User: Which surface of the target, an XdhC family protein from a Chloroflexota bacterium, does this minibinder cover?
Target: MKQIFQAITDALDKGETIAVLTVVQASGSTPRHLSSNMLVRADGTFVGSIGGGTMEWQAIQDARDAITTRQARLFEYNLVGKTPGTLGMCGGTEQVFIDVLAPDRG
Starting binder: QNLKKKRKLILEAQEILDNDIDESSFERFAKKILNDDDDDDDDELSSSLKSFTRKRLATAKQFSKQSSSSSTKKPIYKHFMQLMLVHLQKQQQQ

Expert: Its third and fourth helices cover the target's strands around Val24, Phe97 and Asp99, plus a helix carrying Phe5 and Asp13. All structures and outcomes here come from computation, not measurement.

User: Could asparagine in place of the binder's Pro75 weaken the interaction?

Expert: Unlikely; it is predicted to strengthen it. Proline only packs against the target's Val24. Asparagine also hydrogen-bonds to that residue's backbone, which probably explains the gain. This becomes the running best.

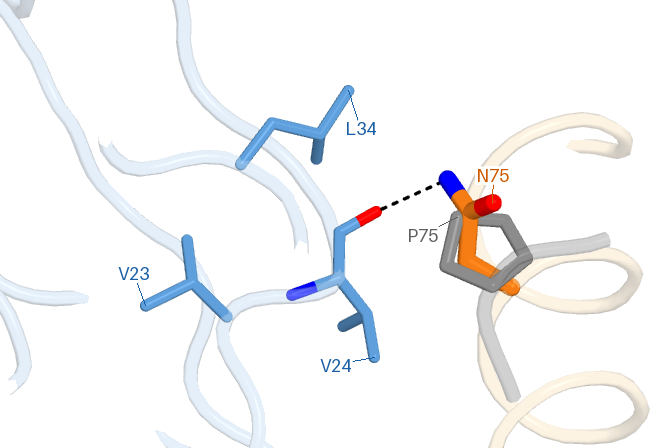
Asparagine (orange) in place of Pro75 (gray), with the target's Val24 and Leu34 (blue). Each close-up shows one of several predicted models, with close polar atoms joined by dashes; the text goes by what most predictions agree on, which may be fewer bonds.

User: Is tyrosine in place of Phe80 a gain or a loss?

Expert: A large predicted loss. Both rings touch the target's Phe97, but tyrosine adds a hydrogen bond to Asp99, while the binder's His79 loses its own and Arg56 lets go of the target's Val100 backbone. The hydroxyl may disrupt an established network, so phenylalanine stays.

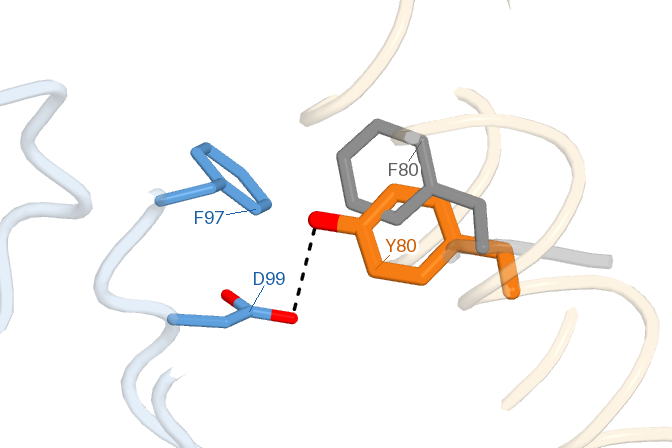
Tyrosine in place of Phe80, with the target's Phe97 and Asp99.

User: Would valine in place of Phe52, glycine in place of Phe63, alanine in place of Ile76 and arginine in place of Lys90 change binding?

Expert: Yes, it should be far weaker, with no reliable bound arrangement. Shrinking Phe63 and Ile76 plausibly strips hydrophobic cover from the target's Leu74, Phe97 and Val24, though no swap is tested alone.

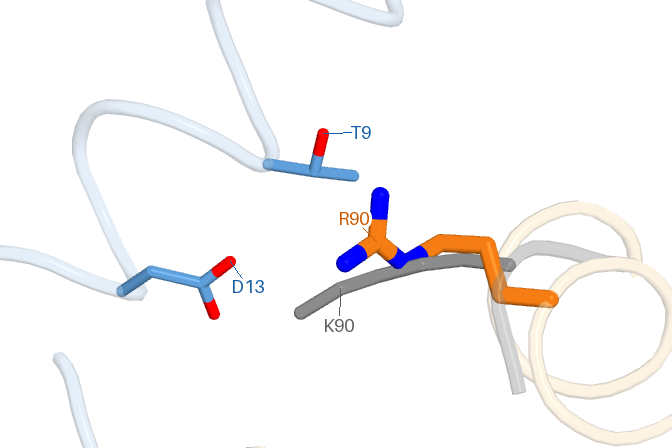
Arginine in place of Lys90, overlaid on the earlier pose, with the target's Thr9 and Asp13.

User: Could phenylalanine in place of Arg56, glutamine in place of both Phe63 and Lys90, and leucine in place of Asn75 weaken binding?

Expert: Yes, greatly, by prediction, and the placement becomes uncertain. The lost side chains supply salt bridges to the target's Asp99 and Asp13, aromatic packing and the Val24 hydrogen bond. Any of these might matter.

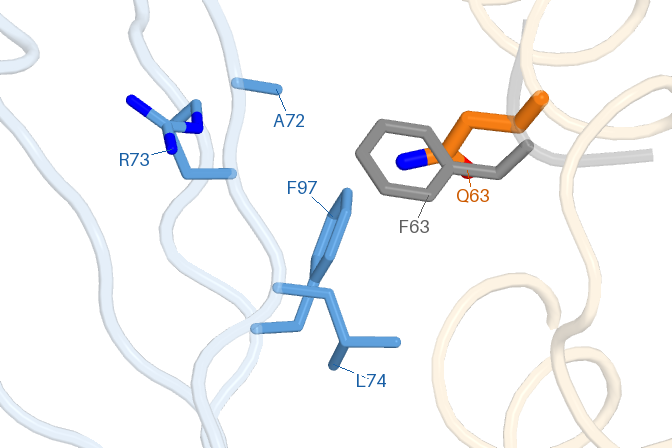
Glutamine in place of Phe63, overlaid on the earlier pose, with the target's Ala72, Arg73, Leu74 and Phe97.

User: Gain or loss: lysine in place of Arg56, isoleucine in place of Ser68, and tryptophan in place of both Ile76 and Phe80?

Expert: A heavy predicted loss, without a trustworthy pose. Ile76 and Phe80 already sit against the target's Phe97, so two tryptophans may crowd it.

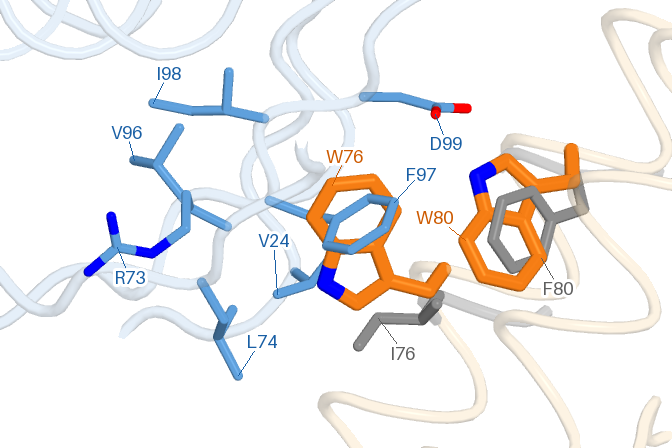
Tryptophans in place of Ile76 and Phe80, overlaid on the earlier pose, with the target's Val24, Phe97 and Asp99.

User: Would isoleucine in place of Ser48, arginine in place of Lys55, glutamine in place of Arg56 and aspartate in place of Asn75 alter binding?

Expert: Yes, it is expected to be much weaker, with no dependable pose. Glutamine cannot form a salt bridge with the target's Asp99, and aspartate lacks asparagine's hydrogen-bond donor. Either could contribute.

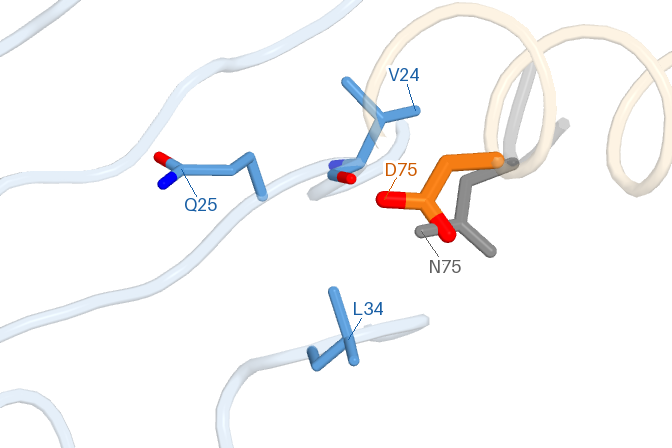
Aspartate in place of Asn75, overlaid on the earlier pose, with the target's Val24 and Gln25.

User: Could valine in place of Thr59 weaken the interaction?

Expert: Unlikely; it should stay similar. Both side chains merely graze the target around Ala72 and Phe97, so little seems at stake. Threonine stays.

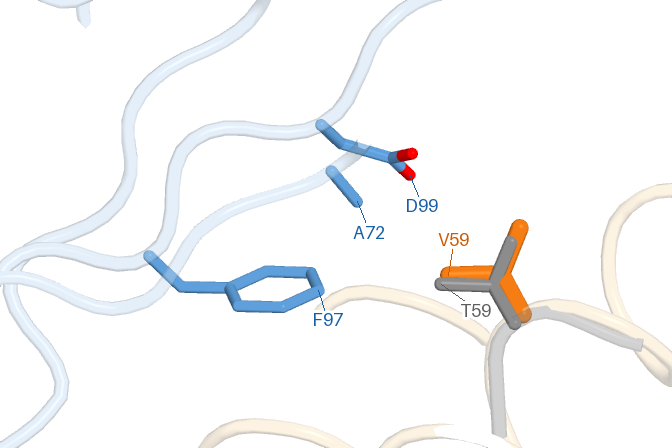
Valine in place of Thr59, with the target's Ala72, Phe97 and Asp99.

User: Gain or loss: asparagine in place of Arg56, histidine in place of Gln62, leucine in place of Ser68 and arginine in place of Lys90?

Expert: A predicted wash, so none is kept. Position 56 gives up its bonds to the target's Asp99 and Val100, but the binder's Lys55 takes them over, apparently compensating. Leu68 packs against the target's Leu74, and Arg90 preserves the Asp13 salt bridge.

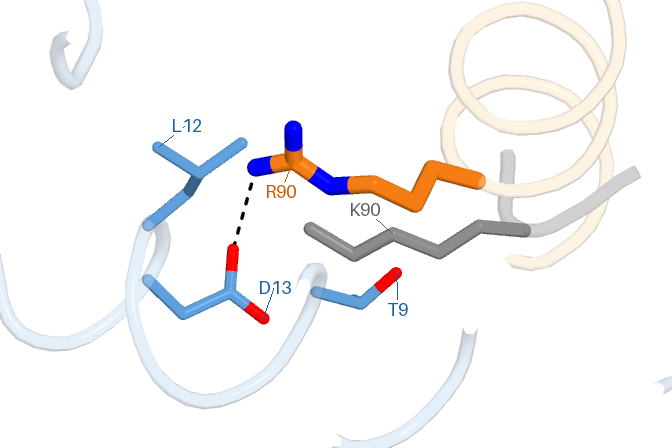
Arginine in place of Lys90, with the target's Thr9, Leu12 and Asp13.

User: Would asparagine in place of Thr59 and leucine in place of Val86 change binding?

Expert: Yes, it is predicted to be stronger, and both join the running best. The longer leucine keeps contact with the target's Phe5 and reaches Met1, while Asn59 stays peripheral. Fuller hydrophobic packing may help, but neither swap is isolated.

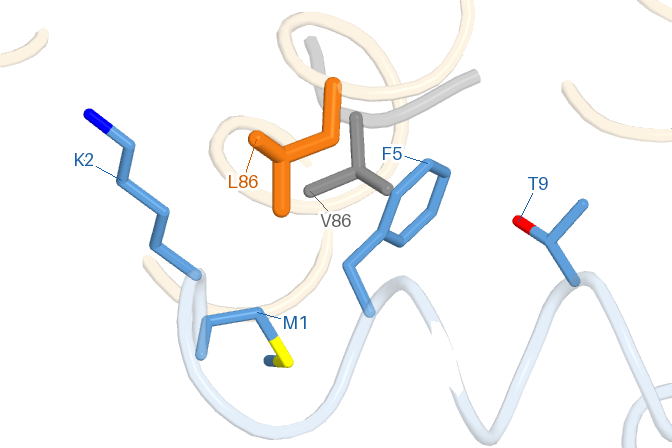
Leucine in place of Val86, with the target's Met1 and Phe5.

User: Could aspartate in place of Ser51, arginine in place of Lys55, glutamate in place of Thr72 and methionine in place of Gln82 weaken binding?

Expert: Yes, the predictions say so. Asp51 brings negative charge near the target's Asp104, and Glu72 trades a hydrogen bond to Gln95 for packing. These costs may outweigh Met82's contact with the target's Phe5.

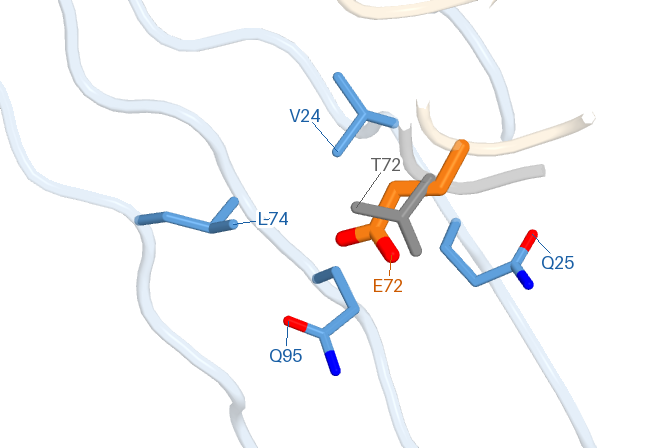
Glutamate in place of Thr72, with the target's Val24, Gln25 and Gln95.

User: Gain or loss: aspartate in place of His79 and tyrosine in place of Leu86?

Expert: A large predicted loss, with no convincing pose. His79 packs against the target's strands and hydrogen-bonds to Thr22 and Asp99. Aspartate there could repel Asp99, though the bulky tyrosine may also interfere.

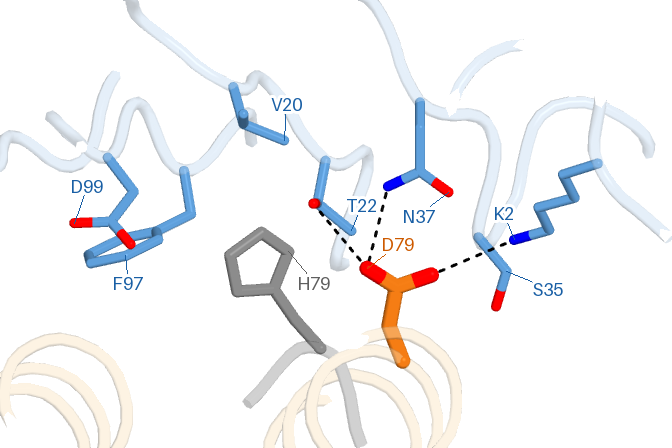
Aspartate in place of His79, overlaid on the earlier pose, with the target's Thr22, Phe97 and Asp99.

User: Would asparagine in place of Gln82 make any difference?

Expert: Essentially none is predicted. The shorter amide still touches the target's Met1, and glutamine stays.

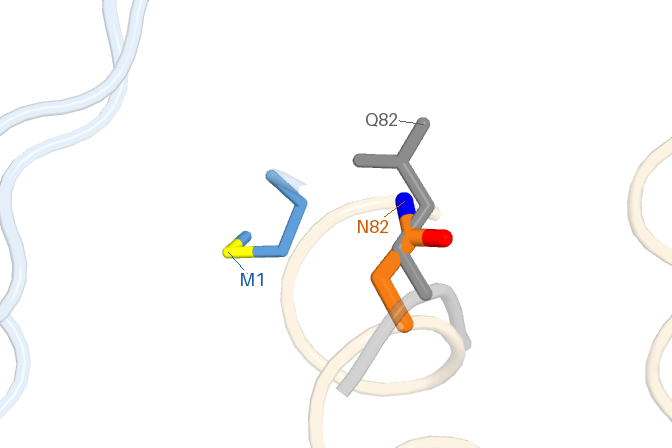
Asparagine in place of Gln82, with the target's Met1.

User: Could arginine in place of both Phe52 and Ser71, valine in place of Ile76 and phenylalanine in place of His79 weaken binding?

Expert: Yes, sharply, by prediction, leaving the pose unresolved. Phenylalanine cannot make histidine's hydrogen bonds, and the arginines replace packing on the target's Leu101 and a hydrogen bond to Gln25. The blame cannot be separated.

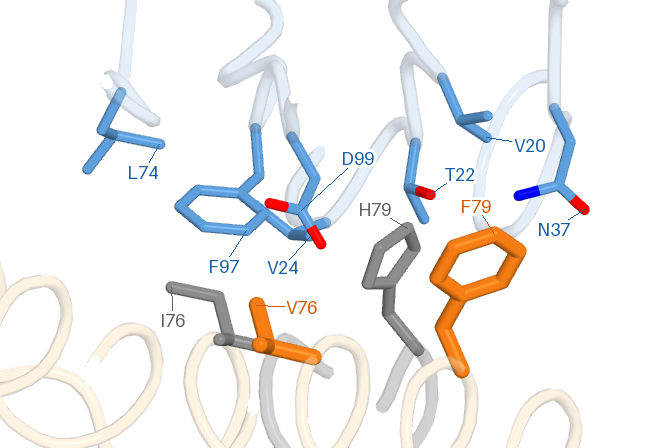
Phenylalanine in place of His79 and valine in place of Ile76, overlaid on the earlier pose, with the target's Thr22, Val24, Phe97 and Asp99.

User: Gain or loss: arginine in place of Lys55 and phenylalanine in place of Gln82?

Expert: A predicted loss. Arg55 lies against the target's Arg105, where like charges may repel, and Phe82 loses glutamine's contact with Met1 without finding a steady partner.

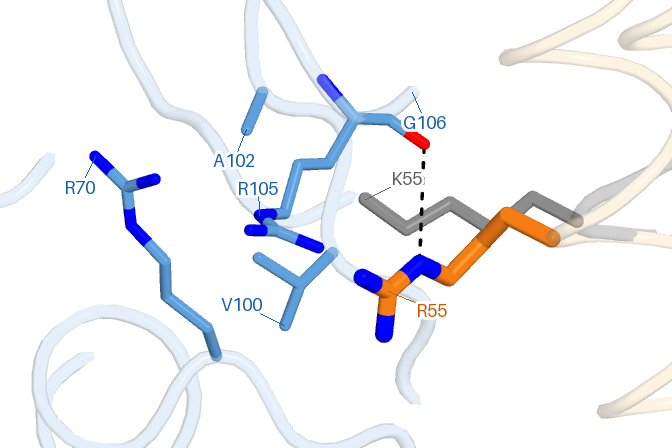
Arginine in place of Lys55, with the target's Val100 and Arg105.

User: Would leucine in place of Ile76, methionine in place of Leu83, isoleucine in place of Met84 and arginine in place of Lys90 change binding?

Expert: Yes, it should be stronger, and all enter the running best. Position 83 shifts from the target's Met1 to Val20 and Leu101. Arg90 keeps contact with Thr9, reaches Leu12 and forms a salt bridge with Asp13. Leu76 retains isoleucine's partners, and Ile84 has none. The new contacts plausibly help, but the credit is shared.

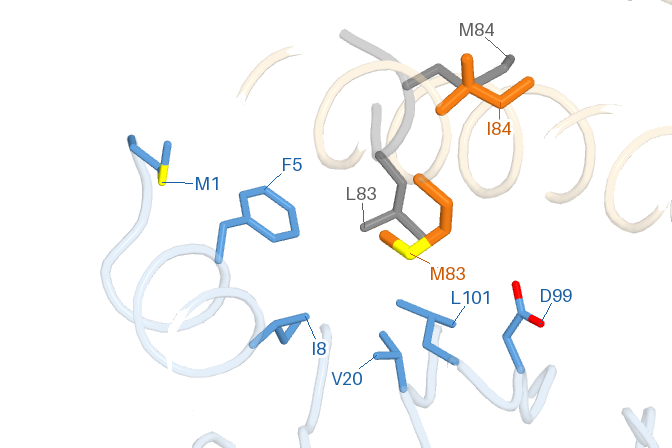
Methionine in place of Leu83 and isoleucine in place of Met84, with the target's Met1, Val20 and Leu101.

User: Could arginine in place of Ser51 and lysine in place of Arg56 weaken binding?

Expert: Unlikely; it should stay similar, and neither is kept. Lys56 holds the salt bridge to the target's Asp99 but loses backbone hydrogen bonds to Val100 and Gly106. Arg51's new salt bridge to Asp104 may offset that.

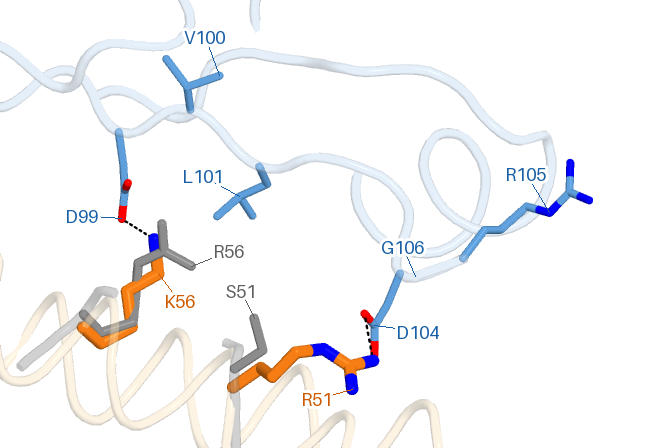
Lysine in place of Arg56 and arginine in place of Ser51, with the target's Asp99, Val100 and Asp104.

User: Which design is best overall?

Expert: The one carrying Asn59, Asn75, Leu76, Met83, Ile84, Leu86 and Arg90. It is predicted to bind far better than the start, with a confidently modelled interface.
Final binder: QNLKKKRKLILEAQEILDNDIDESSFERFAKKILNDDDDDDDDELSSSLKSFTRKRLANAKQFSKQSSSSSTKKNLYKHFMQMILLHLQRQQQQ

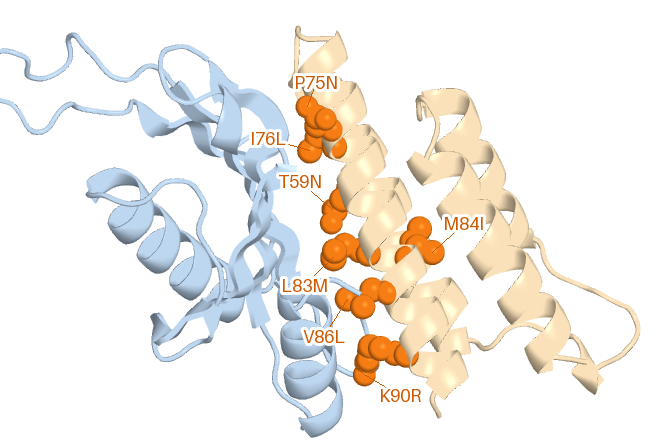
The final complex, with the target pale blue, the binder pale orange and changed side chains as orange spheres.

User: What does this target want from a binder?

Expert: The predictions favor hydrophobic side chains over its strands: the binder's Phe63, Leu76 and Phe80 around the target's Phe97, and Phe52 and Met83 on Leu101. The binder's Leu86 similarly meets the target's helix at Ile8.

They also favor well-placed polar partners: His79 for the target's Thr22 and Asp99, Asn75 for the Val24 backbone, and positive charges at 56 and 90 for Asp99 and Asp13.

They disfavor tyrosine at 80. Less certainly, since those swaps come in groups, they argue against replacing His79 or Phe63, crowding the target's Phe97, and putting like charges beside its Asp99, Asp104 or Arg105.